# Nanobody Variants Against an HTH dtxR-Type Domain Protein

The target was an HTH dtxR-type domain-containing protein from Thermoplasmata.

Target sequence, numbered from 1: MKKKTVEEYIEVIFSLQHGKEYAHTTDIAKEMNIKPSSVTEMLQKLDNDGFIEYHSYKGAKLTKRGEKIANELEMKHHTIEEFLIMLGVNEKNAKEDACEIEHHVSNETIEHLVHFIESFRKKDRRGQGIKEK

Starting nanobody, also numbered straight along the chain: QVQLVESGGGLVQAGGSLRLSCAASGITLRTADSGWYRQAPGKERELVAGIRSRNGRTYYADSVKGRFTISRDNAKNTVYLQMNSLKPEDTAVYYCAAKDLIGGFTEYWGQGTQVTVSS

Predicted complex (target, then binder):
């Protein structure tokens, strides 16, 4: 099973769990635009691999292992998106590109990008200091 | 540093409407998940509504679904809660919250704004 496919399911389940305990299989299928039967097969595999808890009547709930991956992907996505916006990329392209890049970048790269963004934001908030240079 | 400032609370008759605003500084709401929580006297703080940064997806507590609408204006760095068809059970202190998705998932909270719905 491809890493990107695993991560895409984890992201969708994470998103659908906001405000509720389980992501229902039909909602996952709708979000990913695929057949519910294909989703069920994948959820069983993800359950076996320890990323989710799957309950045939309730749907999927991320395990702590799955939540860790979801949080890492959220951080990667937003770090990349914000960096691209800082470069002058429009919001639509920045969002789409971040969605793709996040699956192919190391945690080390993201850590360095976070530090860069935070440093830039501190200088931007102190606009007077930057302008005075 | 980070500051979330709520406004728009007050006293309103049942069936009325209020719009809460939360202006953020020191944090960029484009890269934060944000939302509204409330706490009535003697009760635990509960989620009211949230809006995700990643896809703009909104989510609501069952008790407010269909009556309240959350929105965000990234240019103003502000999140809003439109509260319609207010009921006495909506009486609470309403808090704005934001989770910085770049800055290590730090959660920030406002001081709260009182909403009182009289029957």
């Amino acid at each position: 099973m491809k890493k990107k496919t695993v991560e895409e399911y984890i992201e969708v389940i994470f998103s659908l769990q906001h405000g509720k305990e389980y992501a229902h299989t039909t909602d996952i299928a709708k979000e990913m635009n695929i057949k519910p039967s294909s989703v069920t097969e994948m959820l069983q595999k993800l359950d076996n691999d320890g990323f989710i808890e799957y309950h045939s009547y309730k749907g999927a709930k991320l395990t702590k292992r799955g939540e860790k991956i979801a949080n890492e992907l959220e951080m990667k996505h937003h770090t990349i998106e914000e960096f691209l916006i800082m470069l002058g990329v429009n919001e639509k392209n920045a969002k789409e590109d971040a969605c793709e890049i996040e699956h192919h970048v190391s945690n080390e790269t993201i850590e360095h990008l976070v530090h860069f963004i935070e440093s830039f934001r501190k200088k931007d908030r102190r606009g007077q200091g930057i302008k005075e240079k | 540093q980070v500051q979330l400032v709520e406004s728009g609370g007050g006293l309103v008759q049942a069936g009325g409407s209020l719009r809460l605003s939360c202006a953020a500084s020191g944090i960029t709401l484009r890269t934060a998940d944000s939302g509204w929580y409330r706490q009535a006297p003697g009760k635990e703080r509960e989620l009211v509504a949230g809006i995700r940064s990643r896809n703009g997806r909104t989510y609501y507590a069952d008790s407010v679904k269909g009556r309240f609408t959350i929105s965000r204006d990234n240019a103003k760095n502000t999140v809003y809660l439109q509260m319609n068809s207010l009921k006495p059970e909506d009486t609470a202190v309403y808090y704005c919250a934001a989770k910085d998705l770049i800055g290590g998932f730090t959660e920030y909270w406002g001081q709260g704004t009182q909403v009182t719905v009289s029957s």

Every structure described here was predicted, and every binding outcome was computed from such structures; nothing was measured.

## G26W

Once G26W was in the sequence, affinity was predicted to be unchanged, so the starting nanobody remained the parent sequence. G26, in CDR1, had made no steady contact with the target. The replacement W26 lay against the target's R125, G129 and I130, close to the end of its chain. The large aromatic side chain added contact, but the model gave that contact no net value, and the contacts alone do not show why.

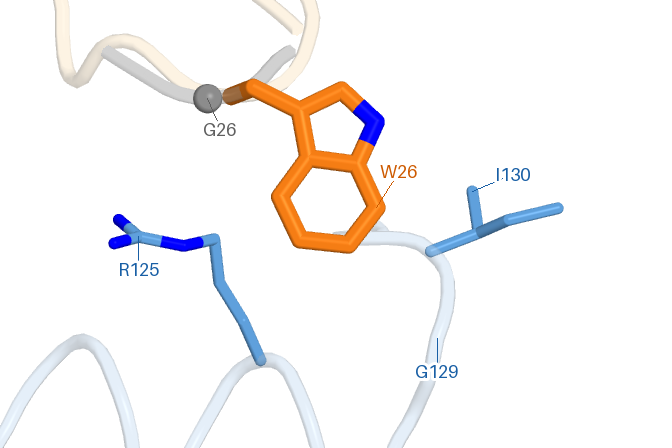
Close-up of G26W, with the old side chain in gray, the new one in orange and the target's R125, G129 and I130 in blue. Here and below, any dashes link polar atoms that lie close in one sampled model; the discussion ignores those that don't recur across predictions.

## R52N

The R52N variant was predicted to lose affinity for the target, and the parent sequence stayed as it was. In CDR2, R52 had packed against the target's F14, S15 and H18, hydrogen-bonded to S15 and formed a salt bridge with E74. The model did not settle on a reliable placement for N52, so its new contacts could not be read. Asparagine is shorter and uncharged, which probably cost the salt bridge and much of the packing.

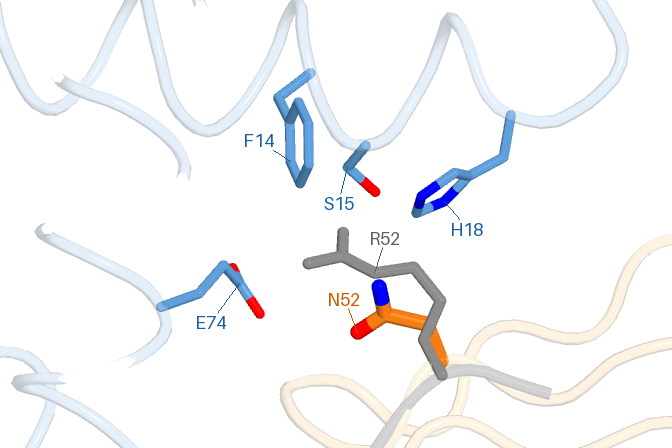
Close-up of R52N, with the target's F14, S15, H18 and E74.

## Y59G

Following Y59G, the modelled complex with the target was less stable, and the replacement was not carried forward. Y59, at the far end of CDR2, had rested its ring on H18, in a loop of the target. Glycine has no side chain to take over that contact, and the model placed this position without confidence. Loss of the aromatic surface over H18 was the likely reason.

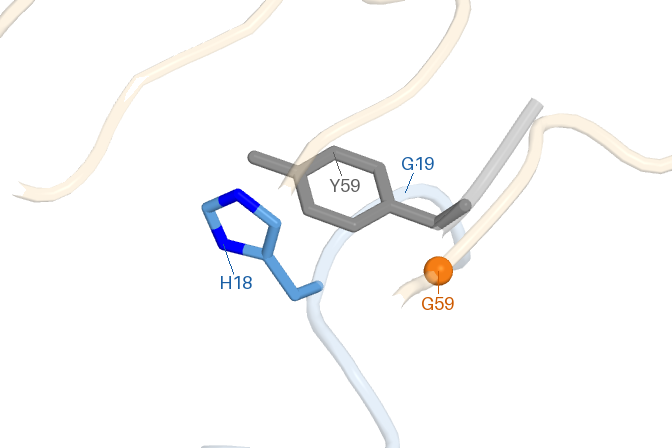
Close-up of Y59G, with the target's H18 and G19.

## T28H

The T28H variant of the binder was predicted to keep its affinity, and the parent sequence did not change. T28, in CDR1, had hydrogen-bonded to the target's R121. H28 packed against the same arginine instead. One modest polar contact had apparently been exchanged for another of similar worth.

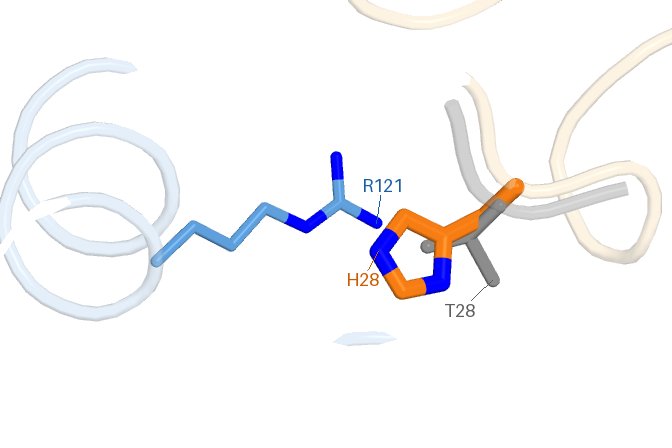
Close-up of T28H, with the target's R121.

## T31I

Once T31I was in the sequence, affinity was predicted to be unchanged, and the parent sequence was kept. T31, in CDR1, had touched the target's H78 and E82 and hydrogen-bonded to R121. I31 kept only the contact with E82. Isoleucine cannot hydrogen-bond through its side chain, so the link to R121 was lost. Elsewhere, the binder's R30 gained a salt bridge with the target's E81, which may have offset the loss.

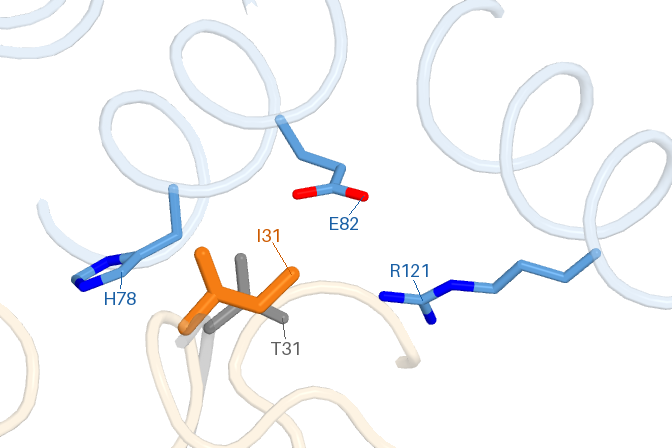
Close-up of T31I, with the target's H78, E82 and R121.

## L101H and F105L

The variant carrying both L101H and F105L was predicted to gain affinity for the target, and it became the new parent sequence. Both positions lie in CDR3. L101 had packed on the target's H78, whereas H101 reached both H78 and E74. F105 had packed on N71 and M75, whereas the smaller L105 touched only N71. The binder also lost two contacts elsewhere, T31 with E82 and R52 with S15. The wider reach of H101 was a plausible source of the gain, but the paired result could not separate the two replacements.

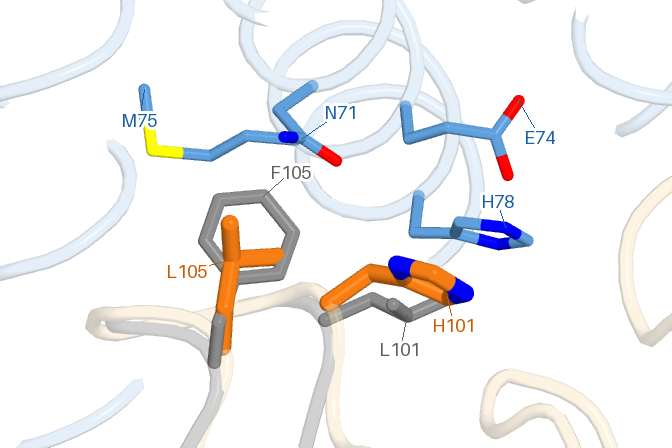
Close-up of L101H and F105L, with the target's N71, E74, M75 and H78.

## H101L

Following H101L, the modelled complex with the target was much less stable, and H101 stayed in the parent sequence. This replacement restored the original leucine while leaving L105 in place. L101 still packed on the target's H78 but no longer touched E74. T31 changed partners as well, regaining E82 and losing H78. The previous gain therefore depended on H101, as F105L without it did not hold the improvement. The lost contact with E74 probably mattered.

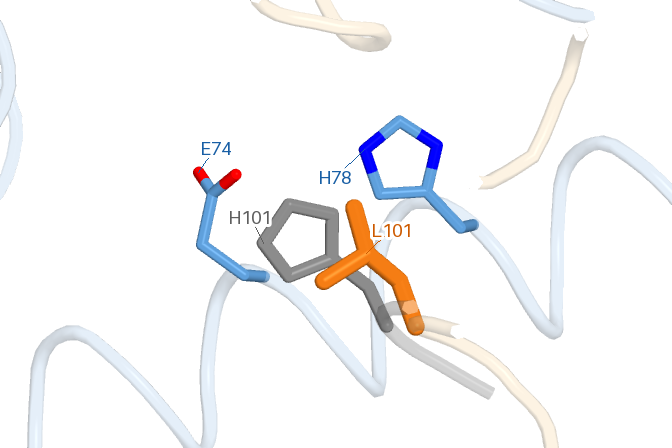
Close-up of H101L, with the target's E74 and H78.

## R52L

The R52L variant of the binder was predicted to gain affinity, and L52 was carried forward in a new parent sequence. In the previous parent, R52 had packed on the target's F14 and H18 and formed a salt bridge with E74. L52 gave up that charge pairing and packed on S15 and H18, while the neighboring N55 gained a hydrogen bond to S15. A compact hydrophobic side chain seemingly suited this spot better than a long charged one, even at the price of a salt bridge.

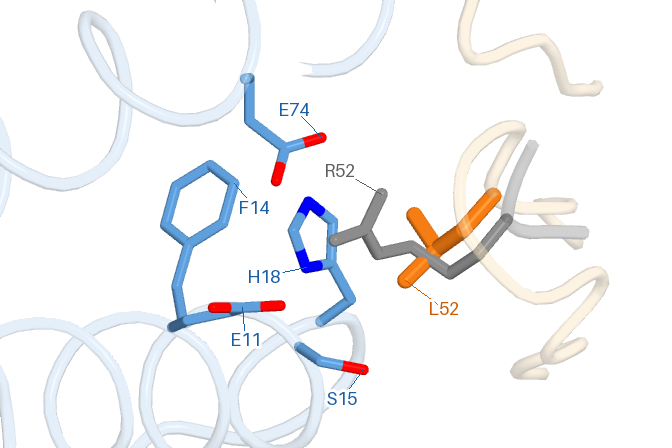
Close-up of R52L, with the target's E11, F14, S15, H18 and E74.

## D33N and H101L

Once D33N and H101L were in the sequence together, affinity was predicted to be lower, and neither was kept. D33, in CDR1, had sat near the target's E74, a pairing of like charges. N33 removed the binder's negative charge but made only marginal contact with H18 and E74. L101 again lost E74 and kept H78. Two CDR2 contacts also disappeared: R54 with E11, and the N55 hydrogen bond to S15. H101L had already been costly by itself in an earlier parent, so it probably contributed here, but the effect of D33N remained unresolved.

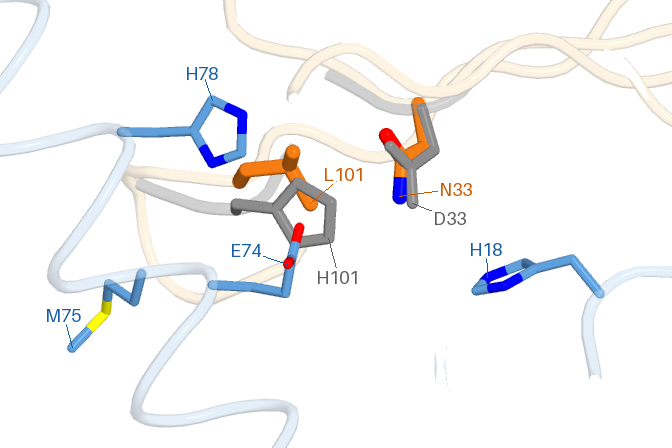
Close-up of D33N and H101L, with the target's H18, E74, M75 and H78.

## T31S

The T31S variant was predicted to gain affinity for the target, and S31 entered the parent sequence. T31 had packed on the target's H78, and the slightly smaller S31 did the same. The one recorded gain lay elsewhere: the side chain of the binder's R57 formed a hydrogen bond to the backbone of H18. The contacts at position 31 itself did not explain the improvement, and its link to the change at R57 was uncertain.

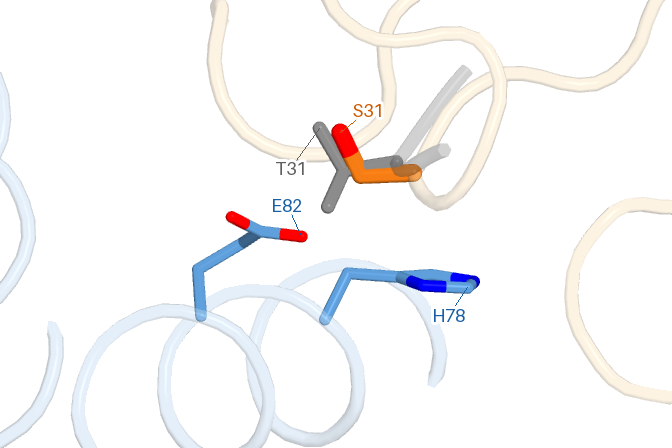
Close-up of T31S, with the target's H78 and E82.

## L52G

Following L52G, the modelled complex with the target was much less stable, and L52 was retained. L52 had packed on the target's S15 and H18, but G52 only grazed H18. Neighboring CDR2 residues lost contacts too: R54 with E11 and H77, and R57 with L16. A new hydrogen bond from T28 to R121 did not make up for this. Glycine's missing side chain probably left the surface around S15 and H18 poorly covered.

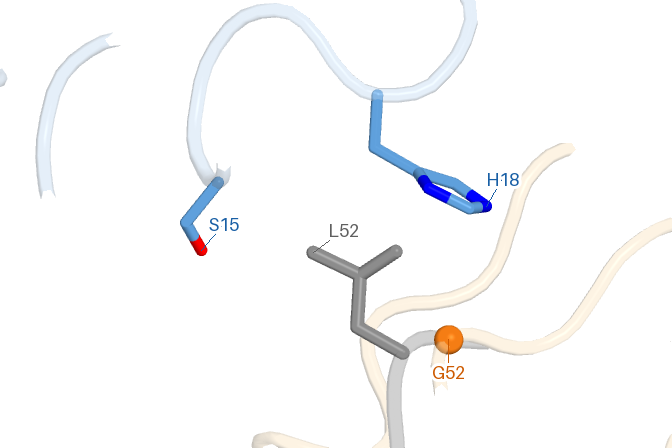
Close-up of L52G, with the target's S15 and H18.

## H101F

The H101F variant of the binder was predicted to keep its affinity, and the parent sequence retained H101. F101 packed on the target's E74 and H78, just as H101 had. Since phenylalanine cannot carry a charge or hydrogen-bond through its side chain, neither property seemed essential here. An aromatic ring touching both target residues appeared to be enough.

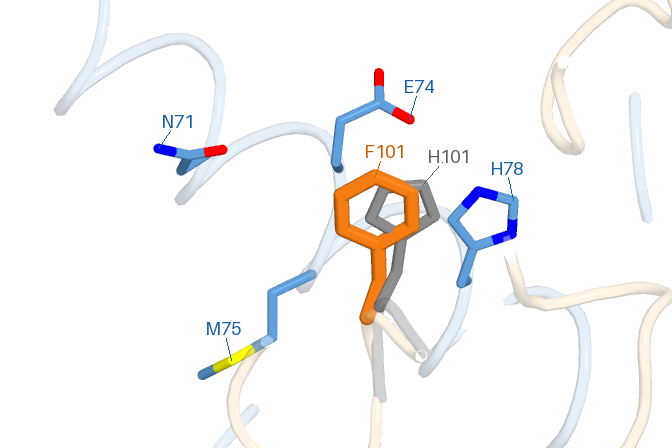
Close-up of H101F, with the target's N71, E74, M75 and H78.

## R54Y and Y59S

Once R54Y and Y59S were in the sequence together, affinity was predicted to be far lower, and both were left out. In CDR2, R54 had formed salt bridges with the target's E11, E74 and E102, along with hydrogen bonds to H77, to the backbone of L73 and, through its own backbone, to K95. Y54 packed on E74, H77 and C99 but could not replace the positive charge. Y59 had packed on H18 and G19, while S59 hardly met H18. Both losses could have contributed, and their shares could not be separated.

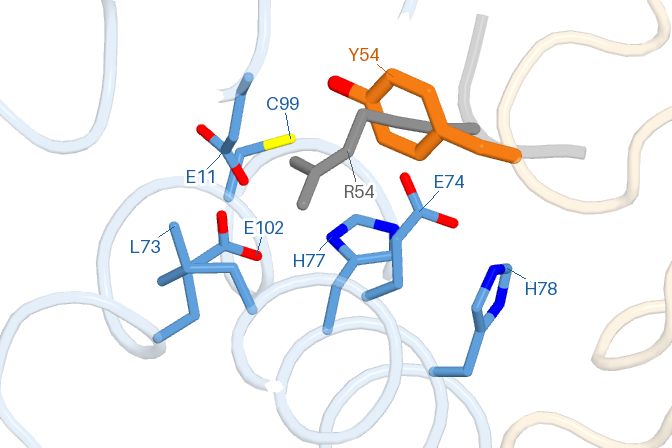
Close-up of R54Y, with the target's E11, L73, E74, H77, H78, C99 and E102.

## S31E and R54K

The variant with S31E and R54K was predicted to lose a great deal of affinity for the target, and the parent sequence stood. E31 hydrogen-bonded to the target's H78, but it also lay close to E81 and E82, which carry the same charge. K54 kept salt bridges with E11 and E102 but lost the one with E74, as well as the side-chain hydrogen bonds to H77 and the backbone of L73. Repulsion at position 31 and weaker anchoring at position 54 were both plausible causes, and neither was isolated.

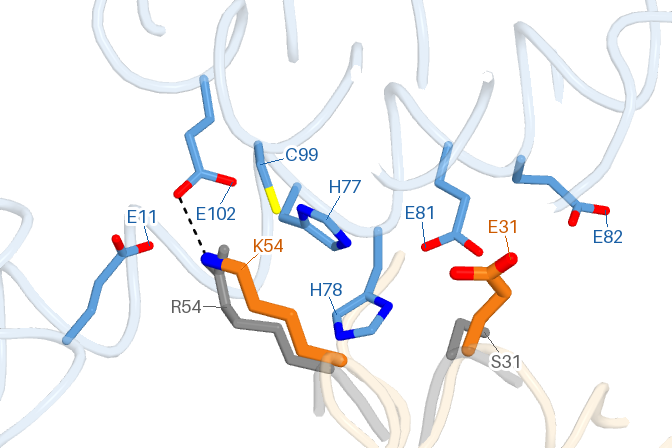
Close-up of S31E and R54K, with the target's E11, H77, H78, E81, E82, C99 and E102.

## L52T

Following L52T, the modelled complex with the target was less stable, so L52 remained. T52 packed on the target's H18 but lost S15. The binder's D33 gained a hydrogen bond to H18, which was not enough to compensate. Threonine is smaller and more polar than leucine, and it probably filled this site less well.

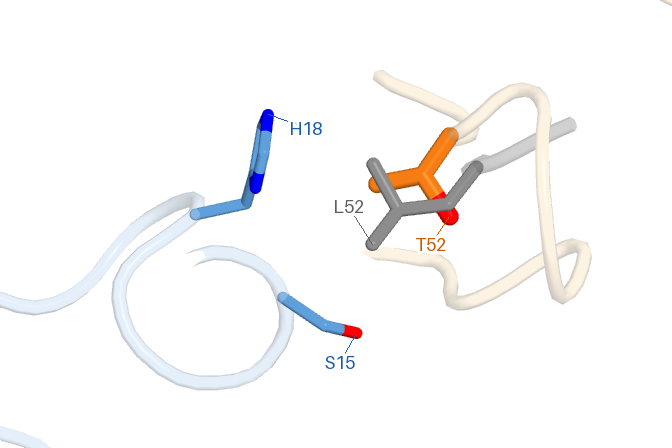
Close-up of L52T, with the target's S15 and H18.

## R57T

The R57T variant of the binder was predicted to lose much of its affinity, and R57 was kept. From CDR2, the side chain of R57 had hydrogen-bonded to the backbone of the target's S15 and H18 while packing on S15 and L16. T57 made only slight contact with S15. T28 gained a hydrogen bond to R121, without rescuing the variant. Threonine was probably too short to replace the arginine's contacts.

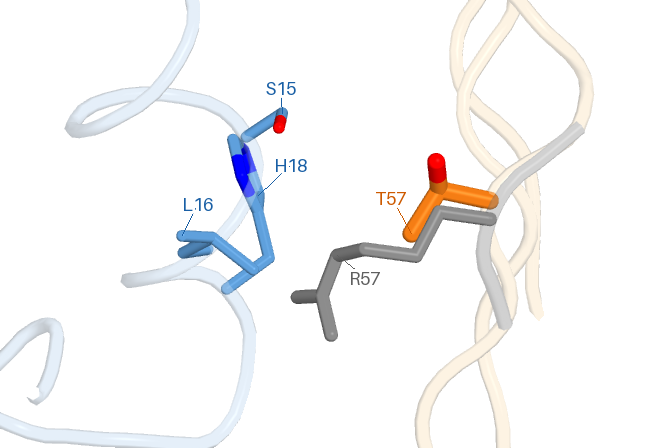
Close-up of R57T, with the target's S15, L16 and H18.

## The final design

The best design overall was the parent sequence that contained L101H, F105L, R52L and T31S. It was predicted to bind far better than the starting nanobody, though confidence in its modelled interface was only moderate.

Final nanobody sequence: QVQLVESGGGLVQAGGSLRLSCAASGITLRSADSGWYRQAPGKERELVAGILSRNGRTYYADSVKGRFTISRDNAKNTVYLQMNSLKPEDTAVYYCAAKDHIGGLTEYWGQGTQVTVSS

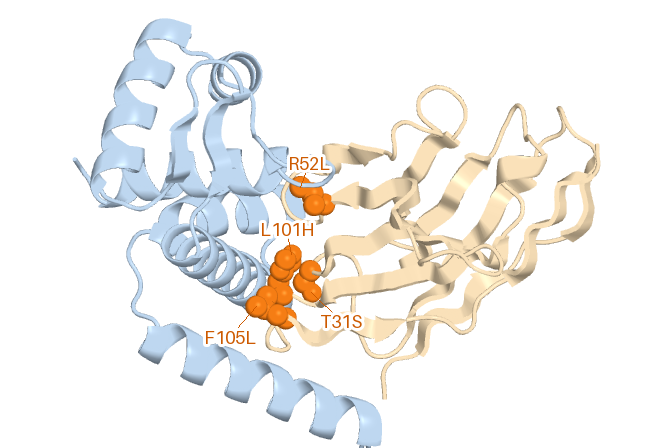
The whole final complex, with the target in pale blue, the binder in pale orange and the side chains that differ from the start as orange spheres.

## What this target wants from a binder

The predictions favored a binder whose CDR2 covered the target's S15 and H18 closely. At position 52 they favored leucine: arginine, threonine and glycine all ranked lower in direct comparisons, and asparagine had already ranked below arginine. Nearby, R57 was worth keeping for its reach to the target's backbone, and an aromatic residue at position 59 was favored over glycine.

R54 faced an acidic patch formed by the target's E11, E74 and E102, where a long, positively charged side chain made sense. Both replacements there coincided with large predicted losses, but each came with a second change, so the case for arginine was strong rather than proven.

In CDR3, position 101 favored an aromatic ring able to touch both E74 and H78. Histidine and phenylalanine ranked alike, while leucine fell short. The separate value of L105 stayed unclear.

In CDR1, a small serine at position 31 was favored over threonine. A negative charge there, facing E81 and E82, looked unwise, though that evidence also came from a paired change. Positions 26 and 28 tolerated their replacements without predicted benefit, a reminder that added contact did not by itself mean stronger predicted binding.